A tryptophan in a loop near the C-terminus marks the binding site on the target, Immunity protein 26 from Paenibacillaceae (possibly a single domain of it). Its broad aromatic ring lay at an interface that also took in strands and charged loops.

The target sequence was: MGISKKNRRKIIRQGKVFYWYVNPDYDDAGKIKVHILSEDKKFIVAYEIGQVSRMGKSPYLVVIGQEFNGYSLQRTGYIRAWTPAWDDFPATPLLVGKIIDWCYSEKQEIVLVDWKGELISGV

The starting antibody Fv was: VH: EVQLVESGGGLVQPDGSLRLSCAVSGYTIDDIVELNWIRQTPGKGLEWVASVLFDGNKYYNPSVKGRITISRDGSKNTFYLQMNSLRAEDTAVYYCAKDGDPFGPYALYVWGQGTLVTVSS VL: DIQLTQSPSSLSASVGDRVTITCRASKSISNNYDSVLNWYQQKPGRAPKLLIYAIDELQSGVPSRFSGSGSGTHFTLTISSLQPEDFATYYCQQLYENLWTFGQGTKVEIK

Structure prediction before any mutation:
């Protein structure tokens, strides 16, 4: 059974309208993901909740949309980038706002990782 | 759990058109990050045809460029492949196949059973 | 773009044999973002089924007699002790710049 989009919540950040939702149907291993998208769908990211408490791994988010400051998605498709260590449990409007703000912020360095959260060599 | 069922195949004349459907059950297509159409012929094996991503971006194999359009209809939980100006080399079994979670590696985790398109001359 | 060449194109083997299938890429894939090199099994009249993803990761429900390895341009699928249900066609697959490419397939037949 899929998740209805009418259960998404609205937030206004950076002068734009965003929607966000938590998708528990995809998290059979106890992993919970927050999804955030702009109204025009140019900004789309996903973040697994509770990464900061895990030992030995830096938290990361998945960038799906084209809007992400500090990296040009010339190759198309999605990337995974290290994030700041937010207070990331549970999923809250505060956390969502921090994610949005960071994605649009000027960043000195973007660190890309693979699906395991490991650094991508030769970037 | 998640199932993909293709339909709309059949016999068609050269230069004709068909619309293939990929009906999705057990999952809303609004949550699918990437859906792919793959075709198979005895001479060419498996060949990727087209993809549509969650953000609406679409990618096509150069071999079908300009003749094929991928689309979705959330109200019917269905993806479509519109094929125009069909040629003999388009004769194949057409599969839809779903990528997984973007937190996992790219692979085609779920496949439909396929629908046969025959372009007779 | 990237071509994948499998060898052999076909083979005959007995139950219990060790089988190795190779997949060679025309360009290195070690620098694509996820090192996407996958293996699929297909039986006659059925859709392909994912066996191995990310070079060497076994898909859920796939027997441990299957394994993958490789890097750069050279990759292998190994079946350590062939079983009757393993007679099928095997395909490698890669993703580069949003273009999926499959190898031409390797048919494994009963001897």

All structures were computed, and each change in binding reflects a model's assessment of the interface rather than a measurement. Numbering is sequential along each chain; binder residues are marked VH or VL, and unmarked ones belong to the target.

The first design had tyrosine in place of VH Pro102 and isoleucine in place of VH Pro105, and predicted binding was weaker. In CDR-H3, the former proline had rested against Ile64 and Tyr78, with a backbone hydrogen bond to Arg80, and the latter against Trp115. The variant could not be placed reliably. Proline restricts the backbone, so the loop may have lost a useful shape.

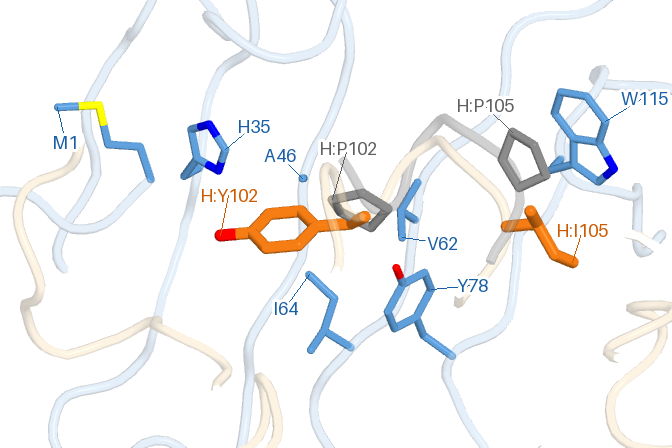
Tyrosine and isoleucine in place of VH Pro102 and Pro105 near Ile64, Tyr78 and Trp115, with old side chains gray, new ones orange and target residues blue. Each close-up shows one of several predicted models, with close polar atoms joined by dashes; some don't hold up in repeat predictions, and the text doesn't count them.

Tyrosine in place of VH Pro102, with glutamine in place of VH Phe103, also reduced predicted binding. The phenylalanine had lain against Lys33, Ala46, Tyr47, Glu48 and Val62. No dependable pose emerged, but a polar amide would plausibly cover that strand surface poorly.

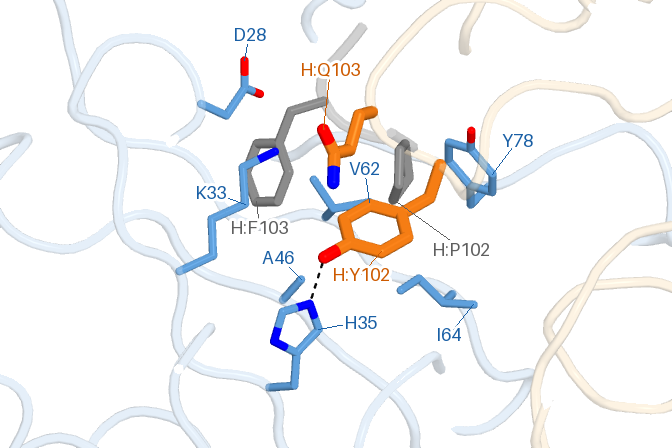
Tyrosine and glutamine at VH 102 and 103, with Ala46, Val62, Ile64 and Tyr78.

Arginine in place of VH Thr28 and leucine in place of VH Phe103 were predicted to be severely damaging. The threonine, in CDR-H1, had touched Ile3. Leucine kept hydrophobicity but lacked the flat ring; with the pose uncertain, either edit could have been responsible.

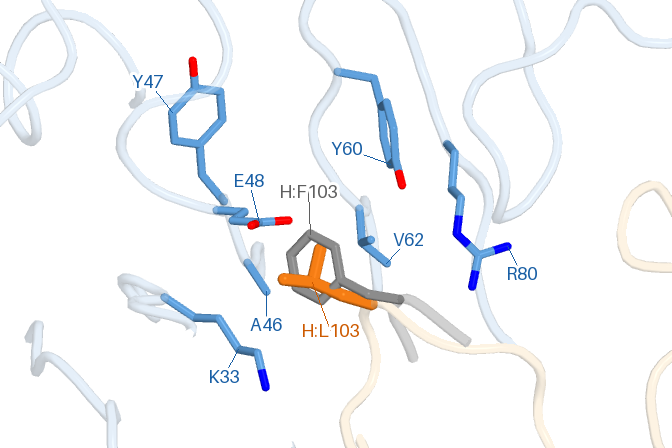
Leucine in place of VH Phe103, with Lys33, Ala46, Tyr47 and Val62.

With leucine in place of VH Val33 and histidine in place of VL Tyr33, predicted binding was essentially unchanged. Leucine reached Tyr78, where valine had lacked a steady partner. Histidine exchanged the tyrosine's contacts with Arg75 and Ile120 for Ile79 and a hydrogen bond to the Tyr78 backbone. Gains perhaps balanced losses, and neither edit was kept.

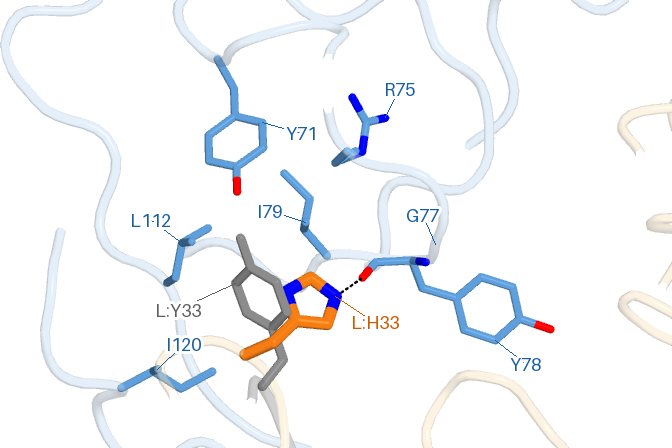
Histidine in place of VL Tyr33, with Arg75, Tyr78, Ile79 and Ile120.

Isoleucine in place of VH Leu53 and arginine in place of VL Asn98 were predicted to be tolerated. Neither side chain at VH 53 engaged the target steadily, while arginine leaned on Thr76 in a loop that asparagine had only grazed. The starting design remained the running best.

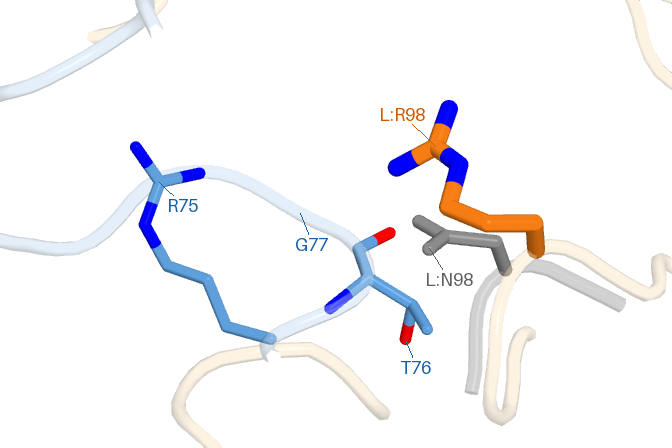
Arginine in place of VL Asn98, beside Arg75, Thr76 and Gly77.

The next design put phenylalanine in place of VH Tyr27, leucine in place of VH Asp31 and VH Pro102, and valine in place of VH Pro105. Predicted binding was much weaker, and the pose unresolved. Both CDR-H1 residues had touched Tyr26, the aspartate through a hydrogen bond that leucine's side chain cannot make, and both prolines were again gone.

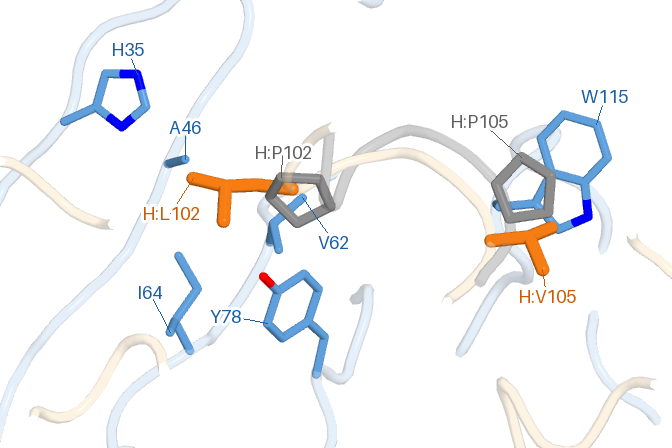
Leucine and valine at VH 102 and 105, with Ile64, Tyr78 and Trp115.

Isoleucine in place of VH Phe54 and arginine in place of VH Asn57 improved predicted binding. These CDR-H2 positions, previously without steady contacts, now met Ile44 and Gln66 respectively. As the pose shifted, VL Tyr53 left Trp115, but Arg75 gained a salt bridge to VH Glu34, a hydrogen bond to VH Ser51 and contact with VH Tyr59. The broader grip probably helped, and this became the running best.

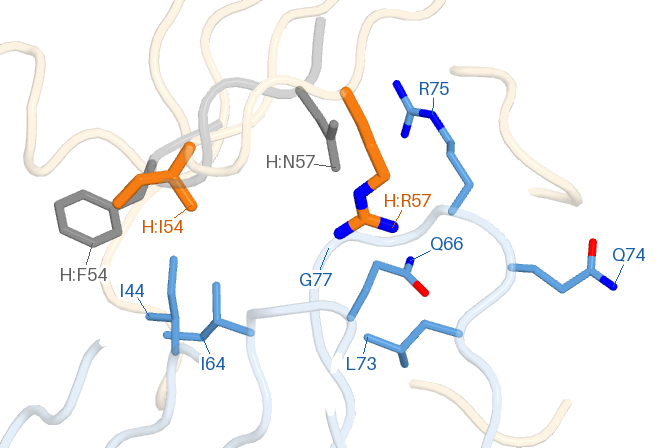
Isoleucine and arginine at VH 54 and 57, with Ile44, Ile64 and Gln66.

Lysine in place of VH Tyr59, with proline in place of VL Asn31, left predicted binding about level. Lysine traded the tyrosine's contact with Arg75 for a hydrogen bond to Thr76, and proline merely brushed the C-terminal tail. VL Asn98 settled against Thr76, but the VH Glu34 and VH Ser51 bonds to Arg75 disappeared. The pair was not retained.

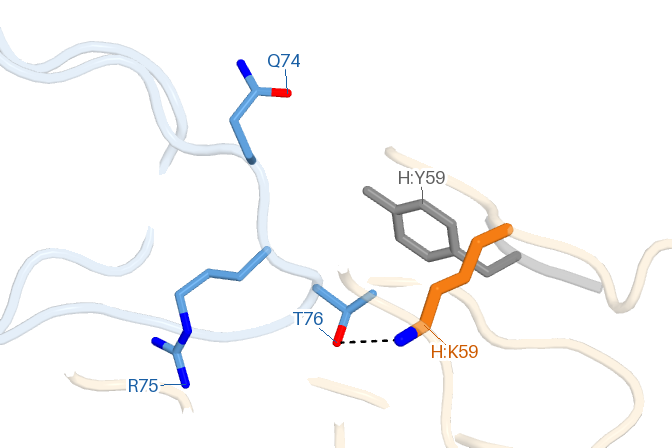
Lysine in place of VH Tyr59, beside Arg75 and Thr76.

Valine in place of VH Asp55, methionine in place of VH Phe103, aspartate in place of VH Pro105 and tyrosine in place of VL Asn98 greatly reduced predicted binding. No trustworthy pose remained. The design had given up the aromatic ring, charged a position facing Trp115 and replaced an asparagine hydrogen-bonded to Arg75; any of these might have mattered.

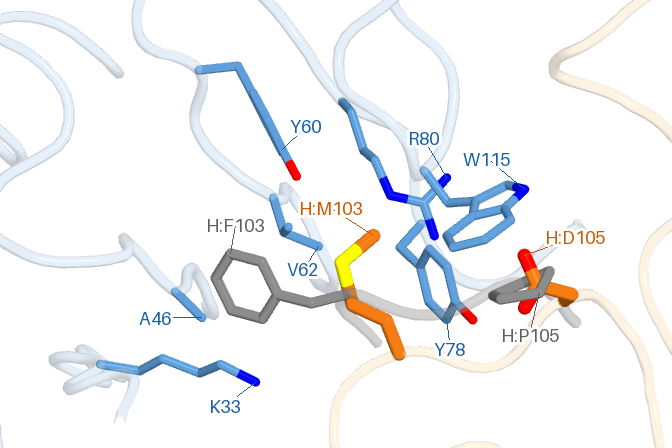
Methionine and aspartate at VH 103 and 105, laid onto the earlier pose, with Ala46, Val62 and Trp115.

Glutamate in place of VH Asp55 and glutamine in place of VH Phe103 made predicted binding far weaker. The aspartate had only skimmed the target, and its charge was preserved, so suspicion fell on the lost ring, although the placement was too uncertain to confirm this.

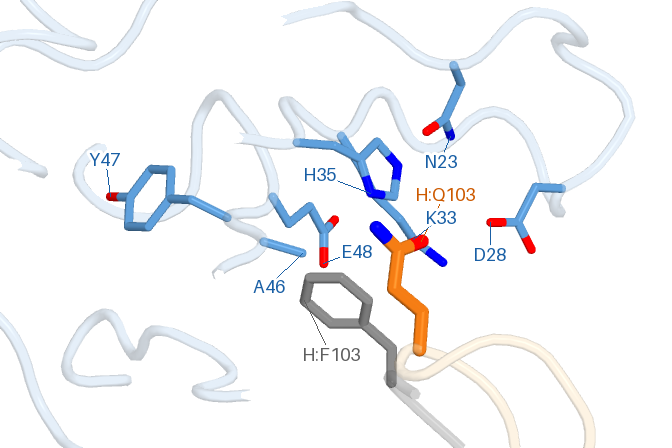
Glutamine in place of VH Phe103, laid onto the earlier pose, with Lys33, Ala46 and Tyr47.

Alanine in place of VH Asp30 and arginine in place of VH Pro105 were predicted to be highly damaging, leaving no reliable pose. The aspartate had scarcely reached Lys41. Exchanging the compact proline against Trp115 for a long, flexible side chain seemed the likelier cause.

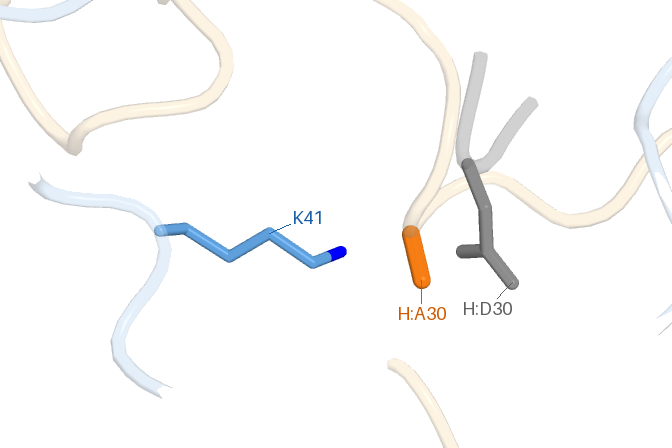
Alanine in place of VH Asp30, near Lys41.

With threonine in place of VH Val33 and phenylalanine in place of VL Leu95, predicted binding was stronger. Threonine loosened the contact valine had by then formed with Ile64 and Tyr78, but the CDR-L3 ring spanned Arg75, Thr76 and Gly77, where leucine had met only Thr76. That coverage may have outweighed the loss of hydrogen bonds from VH Ser51 and VH Tyr106. Both edits entered the running best.

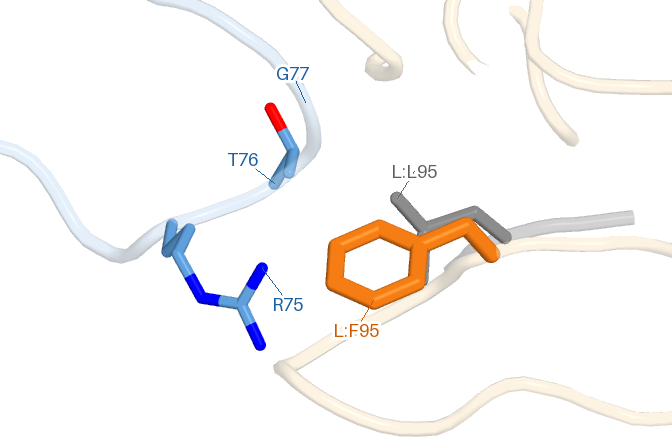
Phenylalanine in place of VL Leu95, against Arg75, Thr76 and Gly77.

Another design had valine in place of VH Thr33, alanine in place of VH Gly100, aspartate in place of VL Asn32 and tyrosine in place of VL Phe95. Predicted binding was reduced. In a shifted pose, valine regained Ile64 and Tyr78, alanine made no steady contact, aspartate bonded to Ser121, and tyrosine traded broad contact for a hydrogen bond to the Gly77 backbone. These contacts did not clearly explain the decline.

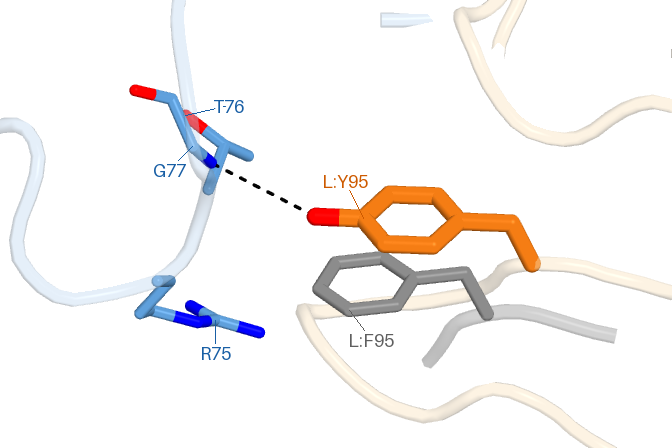
Tyrosine in place of VL Phe95, beside Arg75, Thr76 and Gly77.

Phenylalanine in place of VH Ile32 and proline in place of VH Tyr106 weakened predicted binding. The new ring found Leu37, Lys41 and Ile44, but proline kept neither the tyrosine's hydrogen bond to Arg75 nor its contacts with Gly77 and Tyr78. The pose moved and other hydrogen bonds broke, apparently costing more than the ring supplied.

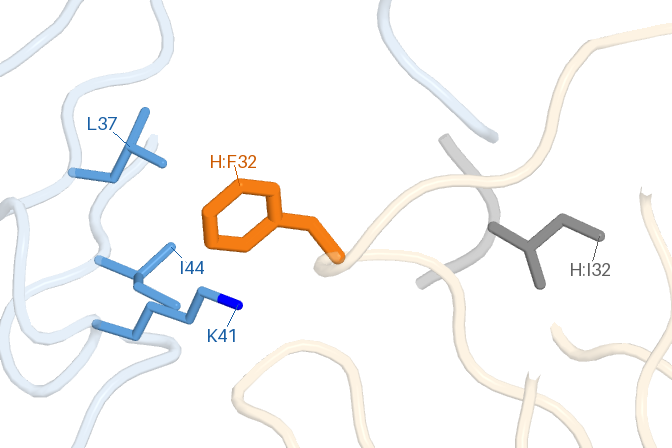
Phenylalanine in place of VH Ile32, with the old binder laid onto the new pose, near Leu37, Lys41 and Ile44.

Lysine in place of VH Tyr27, serine in place of VH Ile29 and VH Asp101, and tyrosine in place of VL Phe95 were together predicted to be advantageous. The CDR-H1 replacements touched little or nothing, and the tyrosine only grazed Gly77. VH Asp101 had formed a salt bridge with Lys33 but sat close to Asp25 and Asp28; serine instead hydrogen-bonded to Asp25 and lay against Asp27. Relief of repulsion was a plausible contributor, although the pose also shifted. All four edits were carried forward.

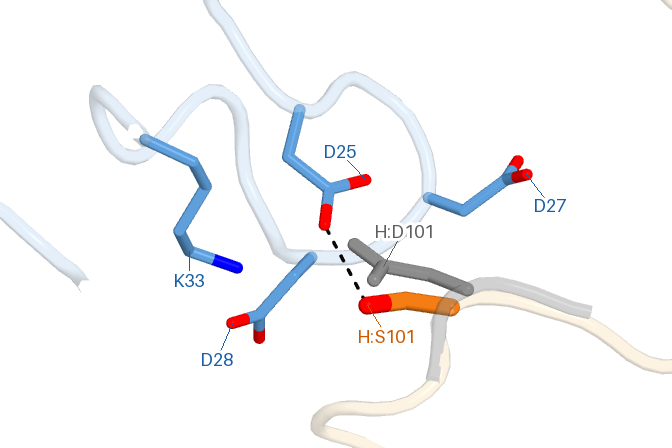
Serine in place of VH Asp101, among Asp25, Asp27, Asp28 and Lys33.

Glutamate in place of VH Ser101 and serine in place of VL Asn32 sharply reduced predicted binding. The VL edit removed only a faint contact with Ile120. Glutamate lost the hydrogen bond to Asp25 and returned negative charge beside Asp25 and Asp28, without a bridge to Lys33, again suggesting repulsion.

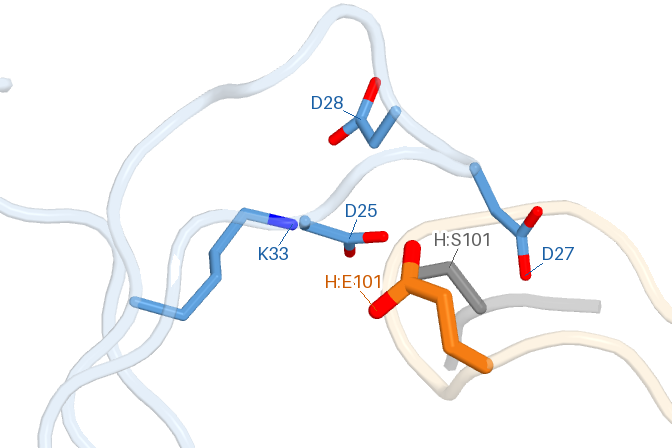
Glutamate in place of VH Ser101, among Asp25, Asp27, Asp28 and Lys33.

The best design overall carried VH Lys27, Ser29, Thr33, Ile54, Arg57 and Ser101, with VL Tyr95. Its interface was confidently modelled, and predicted binding was far stronger than at the start.

Its sequence was: VH: EVQLVESGGGLVQPDGSLRLSCAVSGKTSDDITELNWIRQTPGKGLEWVASVLIDGRKYYNPSVKGRITISRDGSKNTFYLQMNSLRAEDTAVYYCAKDGSPFGPYALYVWGQGTLVTVSS VL: DIQLTQSPSSLSASVGDRVTITCRASKSISNNYDSVLNWYQQKPGRAPKLLIYAIDELQSGVPSRFSGSGSGTHFTLTISSLQPEDFATYYCQQYYENLWTFGQGTKVEIK

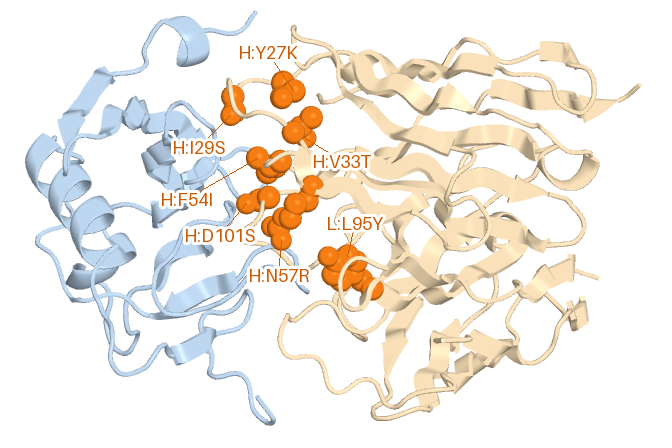
The final complex, with the target pale blue, the binder pale orange and side chains differing from the start as orange spheres.

Although no edit was tested alone, the predictions favored an intact CDR-H3 core: prolines at VH 102 and 105 against Tyr78 and Trp115, phenylalanine at VH 103 over Ala46 and Val62, and tyrosine at VH 106. They also favored a small, neutral hydrogen-bonding residue at VH 101, a branched hydrophobe at VH 54 near Ile64, arginine at VH 57 reaching target backbone, and, more tentatively, an aromatic at VL 95. Acidic VL Asp34 and VL Glu57 paired with Arg80 and Lys116. The changes to avoid, on these predictions, were replacing the core prolines or aromatic rings and setting a carboxylate beside Asp25 and Asp28.